# Antibody loops against RsfS

The target was the ribosomal silencing factor RsfS from an Acidobacteriota bacterium: MILDNFVKMAVTAAADKNAEEIVILDVREVCSFTSTLVICQGRSGRQVQTITTAIRDTLRENGCRPHHVEGERRGEWVLMDYLDFVIHIFMEDRRKFYALEHLWGDAPRLAWTPPRPKARDGSGIAGAGTGS

The starting antibody Fv, with each chain numbered sequentially: VH: EVQLVESGGGLVQPGGSLRLSCAASGYKLTSGQINWVRQAPGKGLEWVGWISAGSGGTTYAADFKRRFTFSLDTSKSTAYLQMNSLRAEDTAVYYCAKLNPDRRGIGFFLDVWGQGTLVTVSS VL: DIQMTQSPSSLSASVGDRVTITCSASQDIDSFLNWYQQKPGKAPKVLIYFADNLHSGVPSRFSGSGSGTDFTLTISSLQPEDFATYYCQQIFNTPWTFGQGTKVEIK

Here is the predicted structure of the unmutated complex.
């Protein structure tokens, strides 16, 4: 299964702003209207807002604009609807509360390899590439 | 088409028990949530809780947590609500309803409802 | 628990009238609010989700607005099929709670 380029850009932008626990779900078999869900978290409402802005700006610079963004004011649960994919960004406590990835049952998790950190080193990045 | 049908309602005495069924058709009861909502005669809607078909996890409104238990039988495509220690104030129409995760993952609303089953708790 | 208070509890209106129903939350719920319509003897149907998103197949005369604690459902030109009871529902925290309902009757 190959990730869409805009999804790759979005998760990379999120990881660059230290989004945690990034999960990518292939929902084509359980959802009629979208192909991919991205679920991630930040430690504070401000960080969630920063992640949201980074995603929106990166995708906009590449000609991709959201249909809807909800929940950005508080930054406790932000939903970014790009039609073909949807991004959920939670504060950690809100994510545990909904256990969102379980709503889509056993939808396949797509692998994602985070880009190497700003400089090359001999170790991988902890926490960012959880989809493998 | 996706349908939910409740059954198992009836007359029961205070302190009694009753098990409601919610039969699902038109989709696999292996993902999503089944929510239970009740409505006392002439009153508004009250959320009882939900069970996740994928994980089996449950969440209950506090008043029901010790008296009501949700379960699933995926081989029968059926969710159950076991009600114990019933009280007169539990008299209501009980609905099961499906949370809609498939509206592009953006809609968290009860999309498909059954027609309800009446539970009457009376001496 | 988050209490949801609807106003008015009931109203009478004529076909063609603009109808406004309000819903107040006991705490800030951002935009995590749904609106449902229920006709006698029937299960509820969703009209609006996330405060202002119209569900598929719902007539465009229905609209929602608000965020935080104060929300509004508007029917721009009431039709005979619109007399029903309307409920708001918060989905910000469990227990998910509904408003007490607003009954809309035709004069």
């Amino acid at each position: 299964m190959i990730l869409d380029n805009f999804v790759k850009m979005a998760v990379t932008a999120a990881a660059d702003k230290n989004a945690e626990e990034i999960v990518i779900l292939d929902v084509r078999e359980v959802c009629s209207f979208t192909s991919t869900l991205v679920i991630c978290q930040g430690r504070s409402g401000r960080q969630v807002q920063t992640i949201t802005t980074a995603i929106r700006d990166t995708l906009r610079e590449n000609g991709c604009r959201p249909h809807h963004v909800e929940g950005e004011r508080r930054g406790e649960w932000v939903l970014m609807d790009y039609l073909d994919f949807v991004i959920h960004i939670f504060m950690e406590d809100r994510r545990k509360f909904y256990a969102l990835e379980h709503l889509w049952g056993d939808a396949p998790r797509l692998a994602w390899t985070p880009p190497r950190p700003k400089a090359r080193d001999g170790s991988g990045i902890a926490g960012a590439g959880t989809g493998s | 088409e996706v349908q939910l049908v409740e059954s198992g309602g009836g007359l029961v005495q205070p302190g009694g028990s009753l098990r409601l069924s919610c039969a699902a058709s038109g989709y696999k009861l292996t993902s999503g949530q089944i929510n239970w909502v009740r409505q006392a005669p002439g009153k508004g809607l009250e959320w009882v809780g939900w069970i996740s078909a994928g994980s089996g996890g449950t969440t209950y409104a506090a008043d029901f947590k010790r008296r009501f238990t949700f379960s699933l039988d995926t081989s029968k495509s059926t969710a159950y609500l076991q009600m114990n220690s019933l009280r007169a104030e539990d008299t209501a129409v009980y609905y099961c309803a499906k949370l809609n995760p498939d509206r592009r993952g953006i809609g968290f609303f009860l999309d498909v409802w059954g027609q309800g089953t009446l539970v009457t708790v009376s001496s | 628990d988050i209490q949801m208070t609807q106003s008015p509890s009931s109203l009478s209106a004529s076909v063609g009238d603009r109808v406004t129903i309000t819903c107040s939350a006991s705490q800030d719920i951002d935009s995590f609010l749904n609106w449902y319509q229920q006709k006698p003897g029937k299960a509820p149907k969703v009209l609006i989700y996330f405060a202002d998103n119209l569900h598929s197949g719902v007539p465009s005369r229905f609209s929602g607005s608000g965020s935080g604690t104060d929300f509004t459902l508007t029917i721009s030109s009431l039709q005979p099929e619109d007399f029903a009871t309307y409920y708001c529902q918060q989905i910000f925290n469990t227990p998910w709670t509904f408003g007490q309902g607003t009954k809309v009757e035709i004069k």

All structures and binding outcomes here were computational predictions, and none was measured.

## CDR-H2 and CDR-L3

We began with heavy A53→K, at a CDR-H2 alanine that had no steady contact with the target. Predicted binding was weaker than for the starting design, which remained our reference. The mutant could not be placed reliably, so no contacts explained why.

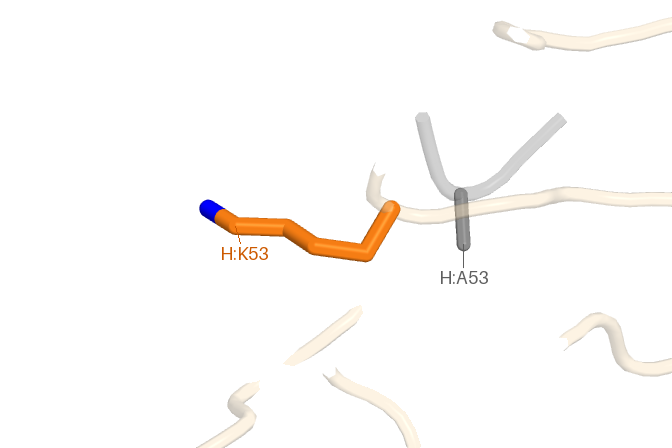
Heavy A53→K, with no target residue near enough to draw; close-ups show old side chains in gray, new ones in orange and the target in blue. Here and below, any dashes link polar atoms that lie close in one sampled model; the text counts only contacts that most of the models share.

Next came light F92→E in CDR-L3. The phenylalanine lay against target E76 and R94, hydrogen-bonding to R94 through its backbone. The predicted effect was neutral. Glutamate formed salt bridges with target R74 and R94 but sat near the negative E76, so attraction and repulsion may have cancelled.

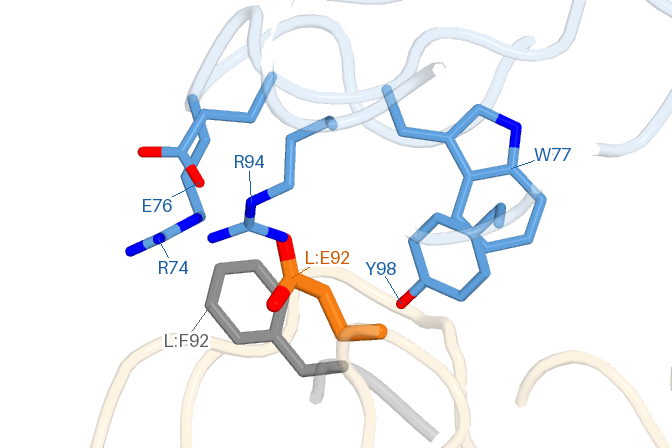
Light F92→E beside target R74, E76, W77, R94 and Y98.

Now take three mutations together: heavy L29→N, heavy S52→I and light W96→F. The leucine had no steady target contact, the serine grazed target H102, and the tryptophan grazed target Y98. Predicted binding was stronger, and this mutant became the reference. Heavy N29 stayed off the target, while heavy I52 packed against target A99 and H102, and light F96 against target F97. Better hydrophobic fit along this helical stretch was a plausible reason, though no mutation could be credited alone.

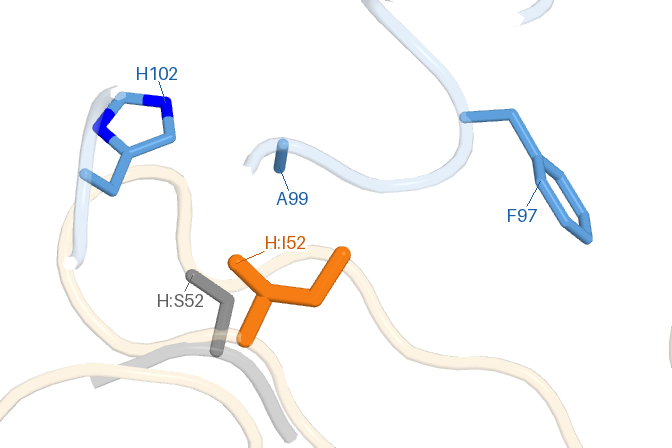
Heavy S52→I near target F97, A99 and H102, with the old binder overlaid on the new pose.

## Heavy 103 and light 92

Heavy R103→P replaced a CDR-H3 arginine that only brushed target F33. Predicted binding was essentially unchanged. Proline nestled against target C31 and W104, but neighboring heavy R104 lost its contacts with target L103 and W104, perhaps an even trade.

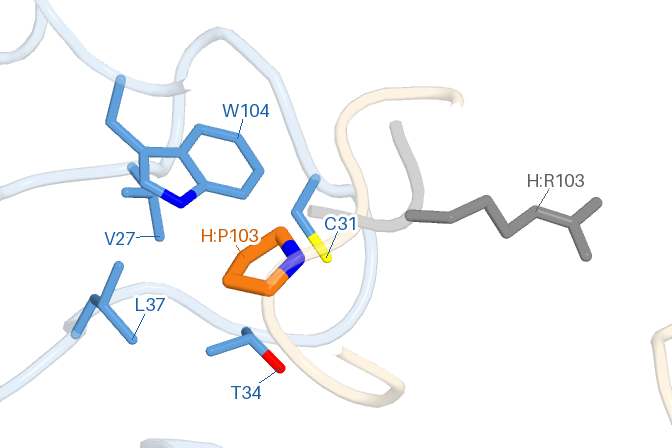
Heavy R103→P with target V27, C31, T34, L37 and W104.

Light F92→Y added a hydroxyl to a ring now resting on target R74 and E76. Again, the predicted effect was neutral. Tyrosine hydrogen-bonded to both, while light N53 lost its bond to target H68. All three residues tried at light 92 made a backbone bond to target R94, which may have mattered more than the side chain.

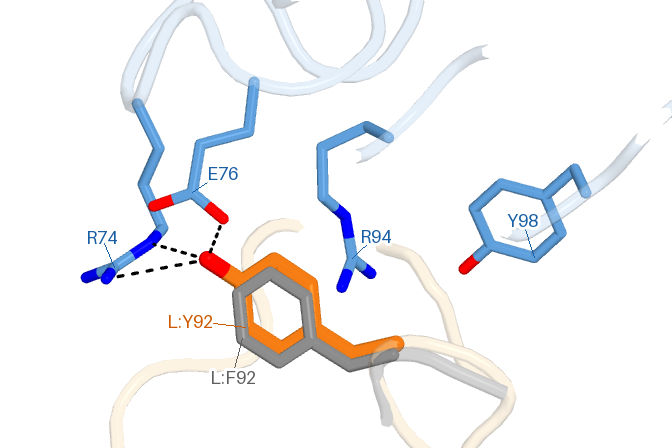
Light F92→Y among target R74, E76, R94 and Y98.

With heavy R103→T, we returned to the arginine skimming target F33. The predicted effect was positive, making this the reference. Threonine itself hardly touched target C31 and W104, but heavy Y27, S31 and Q33 gained contacts with target V30, L103 and the A99 backbone, respectively. The benefit was probably indirect, and shortening alone could not explain it, since proline had not helped.

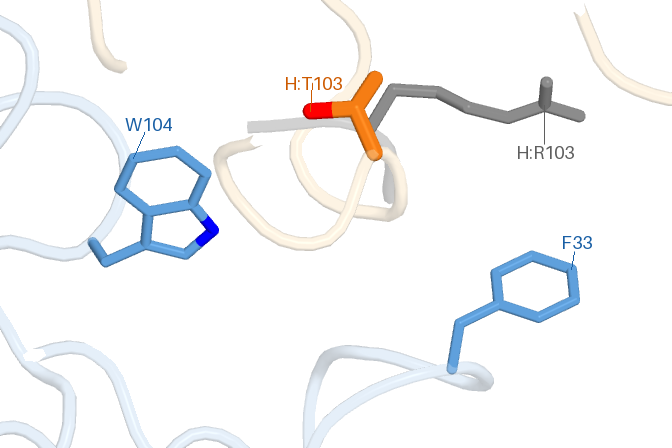
Heavy R103→T near target F33 and W104.

## The heavy loops and their light-chain neighbors

Heavy D102→G removed an aspartate that lay against target C31 and hydrogen-bonded to both the side chain and backbone of target S32. The mutant had weaker predicted binding. Glycine held no steady contact, and the pose moved. The aspartate had probably anchored CDR-H3, and glycine's flexibility may have compounded the loss.

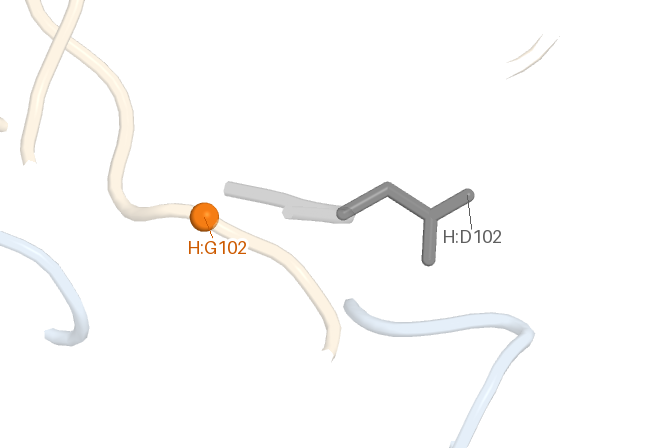
Heavy D102→G, with no target residue close enough to draw.

Heavy A53→K then came up on the current reference, where the alanine lightly touched target H102. Its predicted effect was negative. Lysine found no lasting partner, and heavy S31 slipped off target L103. Perhaps a long, charged side chain unsettled the nearby loops.

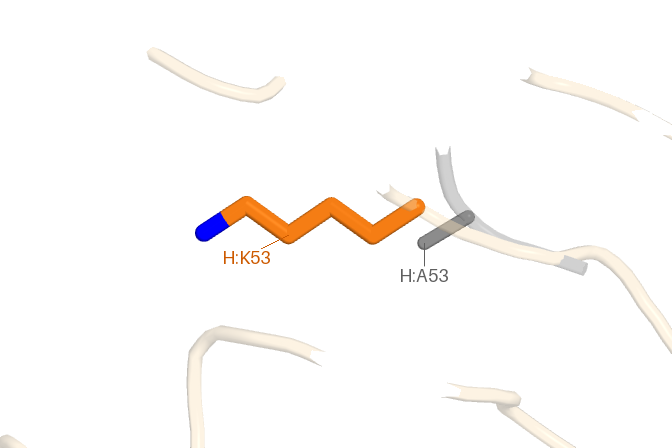
Heavy A53→K, with no target residue within drawing range.

The next mutant combined heavy I52→T, light N53→T and light F96→W. The isoleucine had packed against target A99 and H102, the asparagine had hydrogen-bonded to target H68 and E70, and the phenylalanine had met target F97. Predicted binding was much weaker. No trustworthy pose emerged, so we could not separate the three effects.

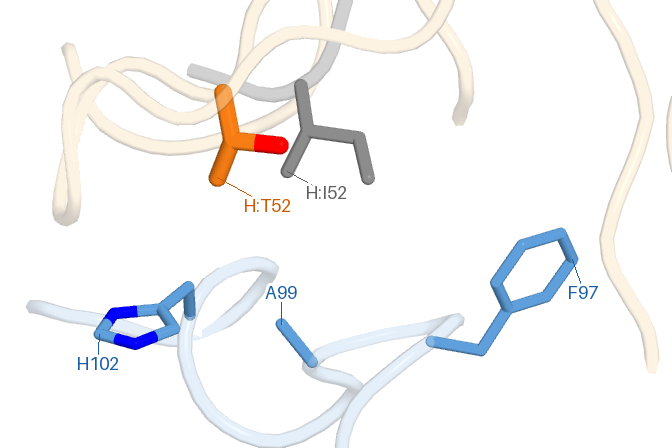
Heavy I52→T with target F97, A99 and H102.

Consider heavy P101→V in CDR-H3, where proline rested on target L103 and made a backbone hydrogen bond to target W104. The predicted effect was negative. Valine packed against target L100, L103 and W104, yet heavy D102 lost its bond to the target S32 backbone. Proline's rigid ring may have been holding the loop in a useful shape.

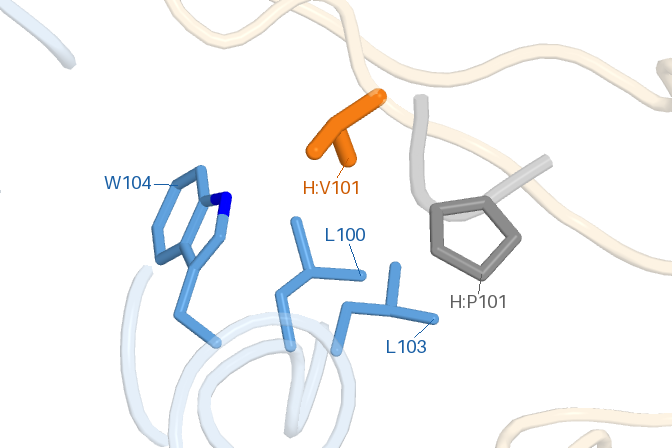
Heavy P101→V beside target L100, L103 and W104.

Heavy I52→T reappeared with light N53→S and light T94→L. The first two positions had held target A99 and H102, and H68 and E70, respectively; light T94 had leaned on target F97. Predicted binding came out weaker. Leucine kept the F97 contact, but threonine lost A99 and serine scarcely reached H68 and E70. Either loss could have contributed.

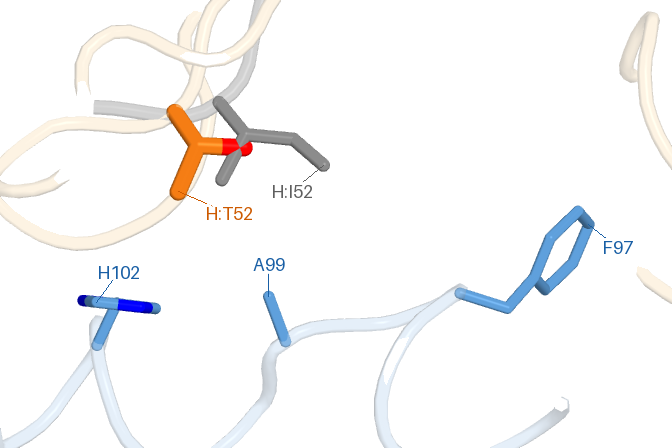
Heavy I52→T alongside target F97, A99 and H102.

## CDR-H3 and the first loop of each chain

Heavy G105→R put a long side chain where glycine had offered only a backbone hydrogen bond to target H88. Predicted binding was much stronger, and the mutant became the reference. Arginine lay across target strand residues H68 and E70, while heavy R104 gained contacts with target F33, D81 and L83. Its reach and a reseated loop probably both helped. Positive charge could also suit E70, although no salt bridge to it was seen.

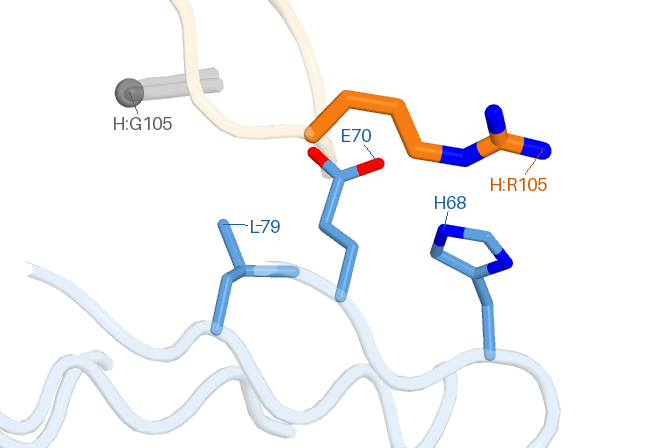
Heavy G105→R with target H68, E70 and L79.

At the base of CDR-H3, heavy L99→W enlarged a residue that just reached target L103. The predicted effect was strongly negative. Tryptophan touched L103 no better; heavy R105 gained a salt bridge to target E70, while light N53 lost its bond there. These contacts did not explain so large a drop, though the bulky ring may have crowded the loop.

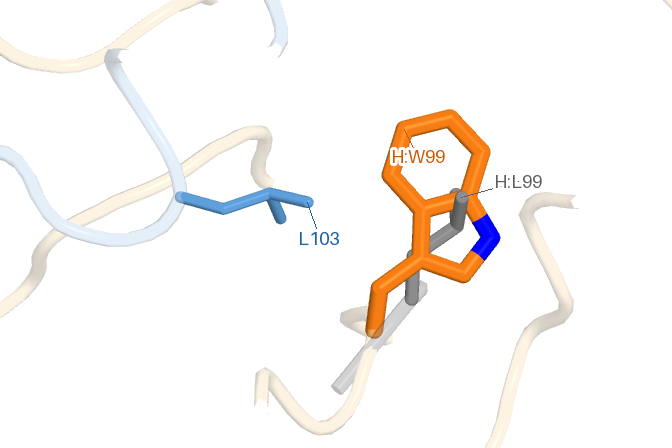
Heavy L99→W near target L103.

Then came heavy S31→I, heavy T103→R and light D30→G. The serine had grazed target H102 and L103, the threonine had grazed target F33, and the aspartate had formed a salt bridge with target R73 and packed against R74. Predicted binding became far weaker. Isoleucine lost contact, arginine reached target H88 and W104, and glycine merely brushed target E76. The pose shifted, separating heavy R105 from target H68 and E70. Losing an acid beside the target's arginines was one plausible cause, but it was not isolated.

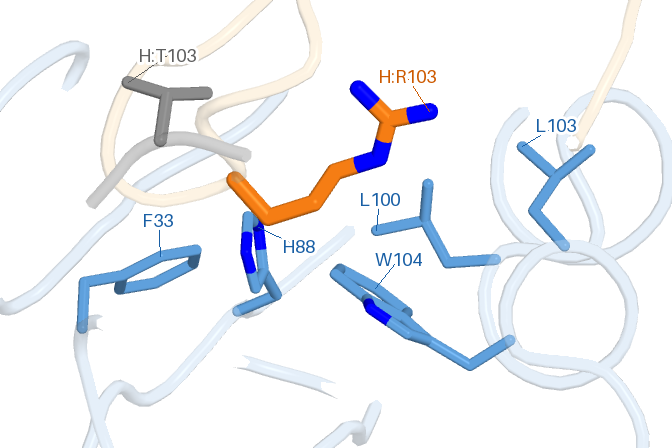
Heavy T103→R among target F33, H88, L100, L103 and W104.

Another mutant carried heavy S31→N, G32→R and D102→E. The first two residues had only skimmed target H102 and L103, whereas the aspartate had hydrogen-bonded to target S32 and packed against F33. The predicted effect was strongly negative. Asparagine made no steady contact, arginine formed a salt bridge with target D106, and glutamate kept F33 but lost S32. That loss echoed the glycine mutant at heavy 102, although the other mutations might have shared the blame.

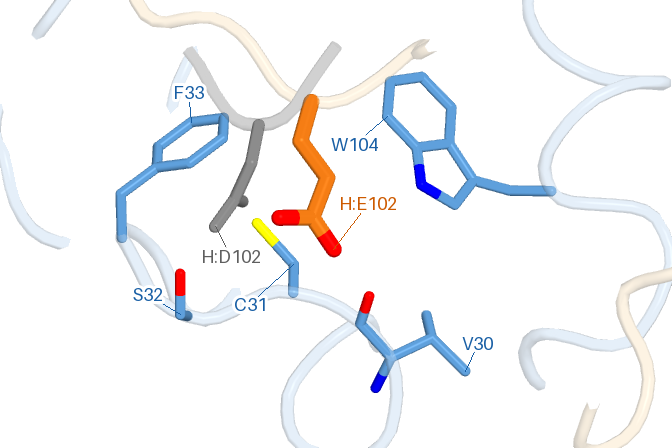
Heavy D102→E beside target V30, C31, S32, F33 and W104.

Light F32→G removed a CDR-L1 ring that lay against target W77 and Y98. Predicted binding was far weaker. Glycine barely reached Y98, the pose shifted, and both heavy R105 and light D28 lost target contacts. The ring had probably steadied the whole interface through aromatic packing.

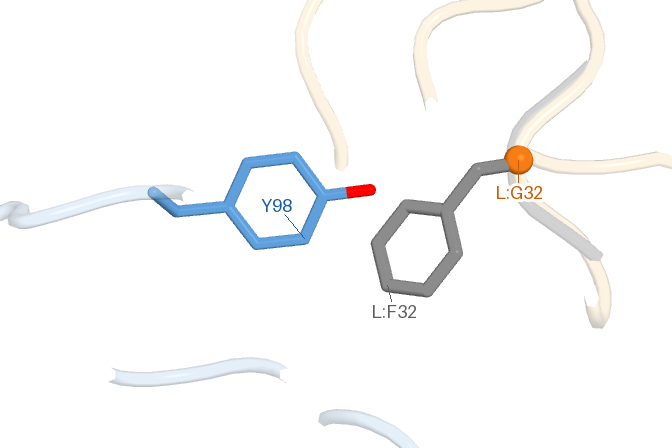
Light F32→G near target Y98.

## The whole interface

The best design carried heavy L29→N, S52→I, R103→T and G105→R, plus light W96→F. Its modelled interface was confident, and its predicted binding was much stronger than at the start.

Its sequence was: VH: EVQLVESGGGLVQPGGSLRLSCAASGYKNTSGQINWVRQAPGKGLEWVGWIIAGSGGTTYAADFKRRFTFSLDTSKSTAYLQMNSLRAEDTAVYYCAKLNPDTRRIGFFLDVWGQGTLVTVSS VL: DIQMTQSPSSLSASVGDRVTITCSASQDIDSFLNWYQQKPGKAPKVLIYFADNLHSGVPSRFSGSGSGTDFTLTISSLQPEDFATYYCQQIFNTPFTFGQGTKVEIK

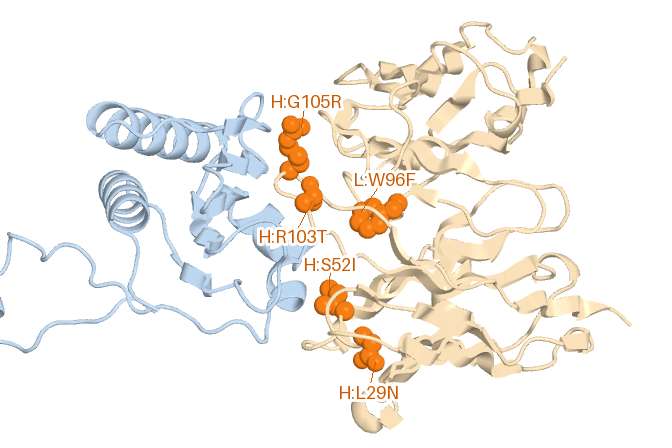
The final complex, with the target pale blue, the binder pale orange and side chains differing from the start as orange spheres.

So what did this target want? The predictions favored hydrophobic cover for its aromatic surface: light F32 and heavy F108 on target W77 and Y98, with heavy I106 on W77 and L79. With less certainty, they favored heavy I52 by target H102 and light F96 on target F97.

In CDR-H3, they favored a long arginine at heavy 105 across target H68 and E70, a rigid proline at 101, an aspartate at 102 bonding to target S32, and threonine at 103. The best model also paired heavy R104 with target D81, light N53 with target E70, and acidic light D28 and D30 with target R73 and R74, though none of these binder residues was tested alone. Light 92 tolerated either an aromatic or an acid.

The predictions argued against lysine at heavy 53, tryptophan at heavy 99, and glycine at heavy 102 or light 32. An added salt bridge or hydrogen bond was not enough by itself to strengthen predicted binding.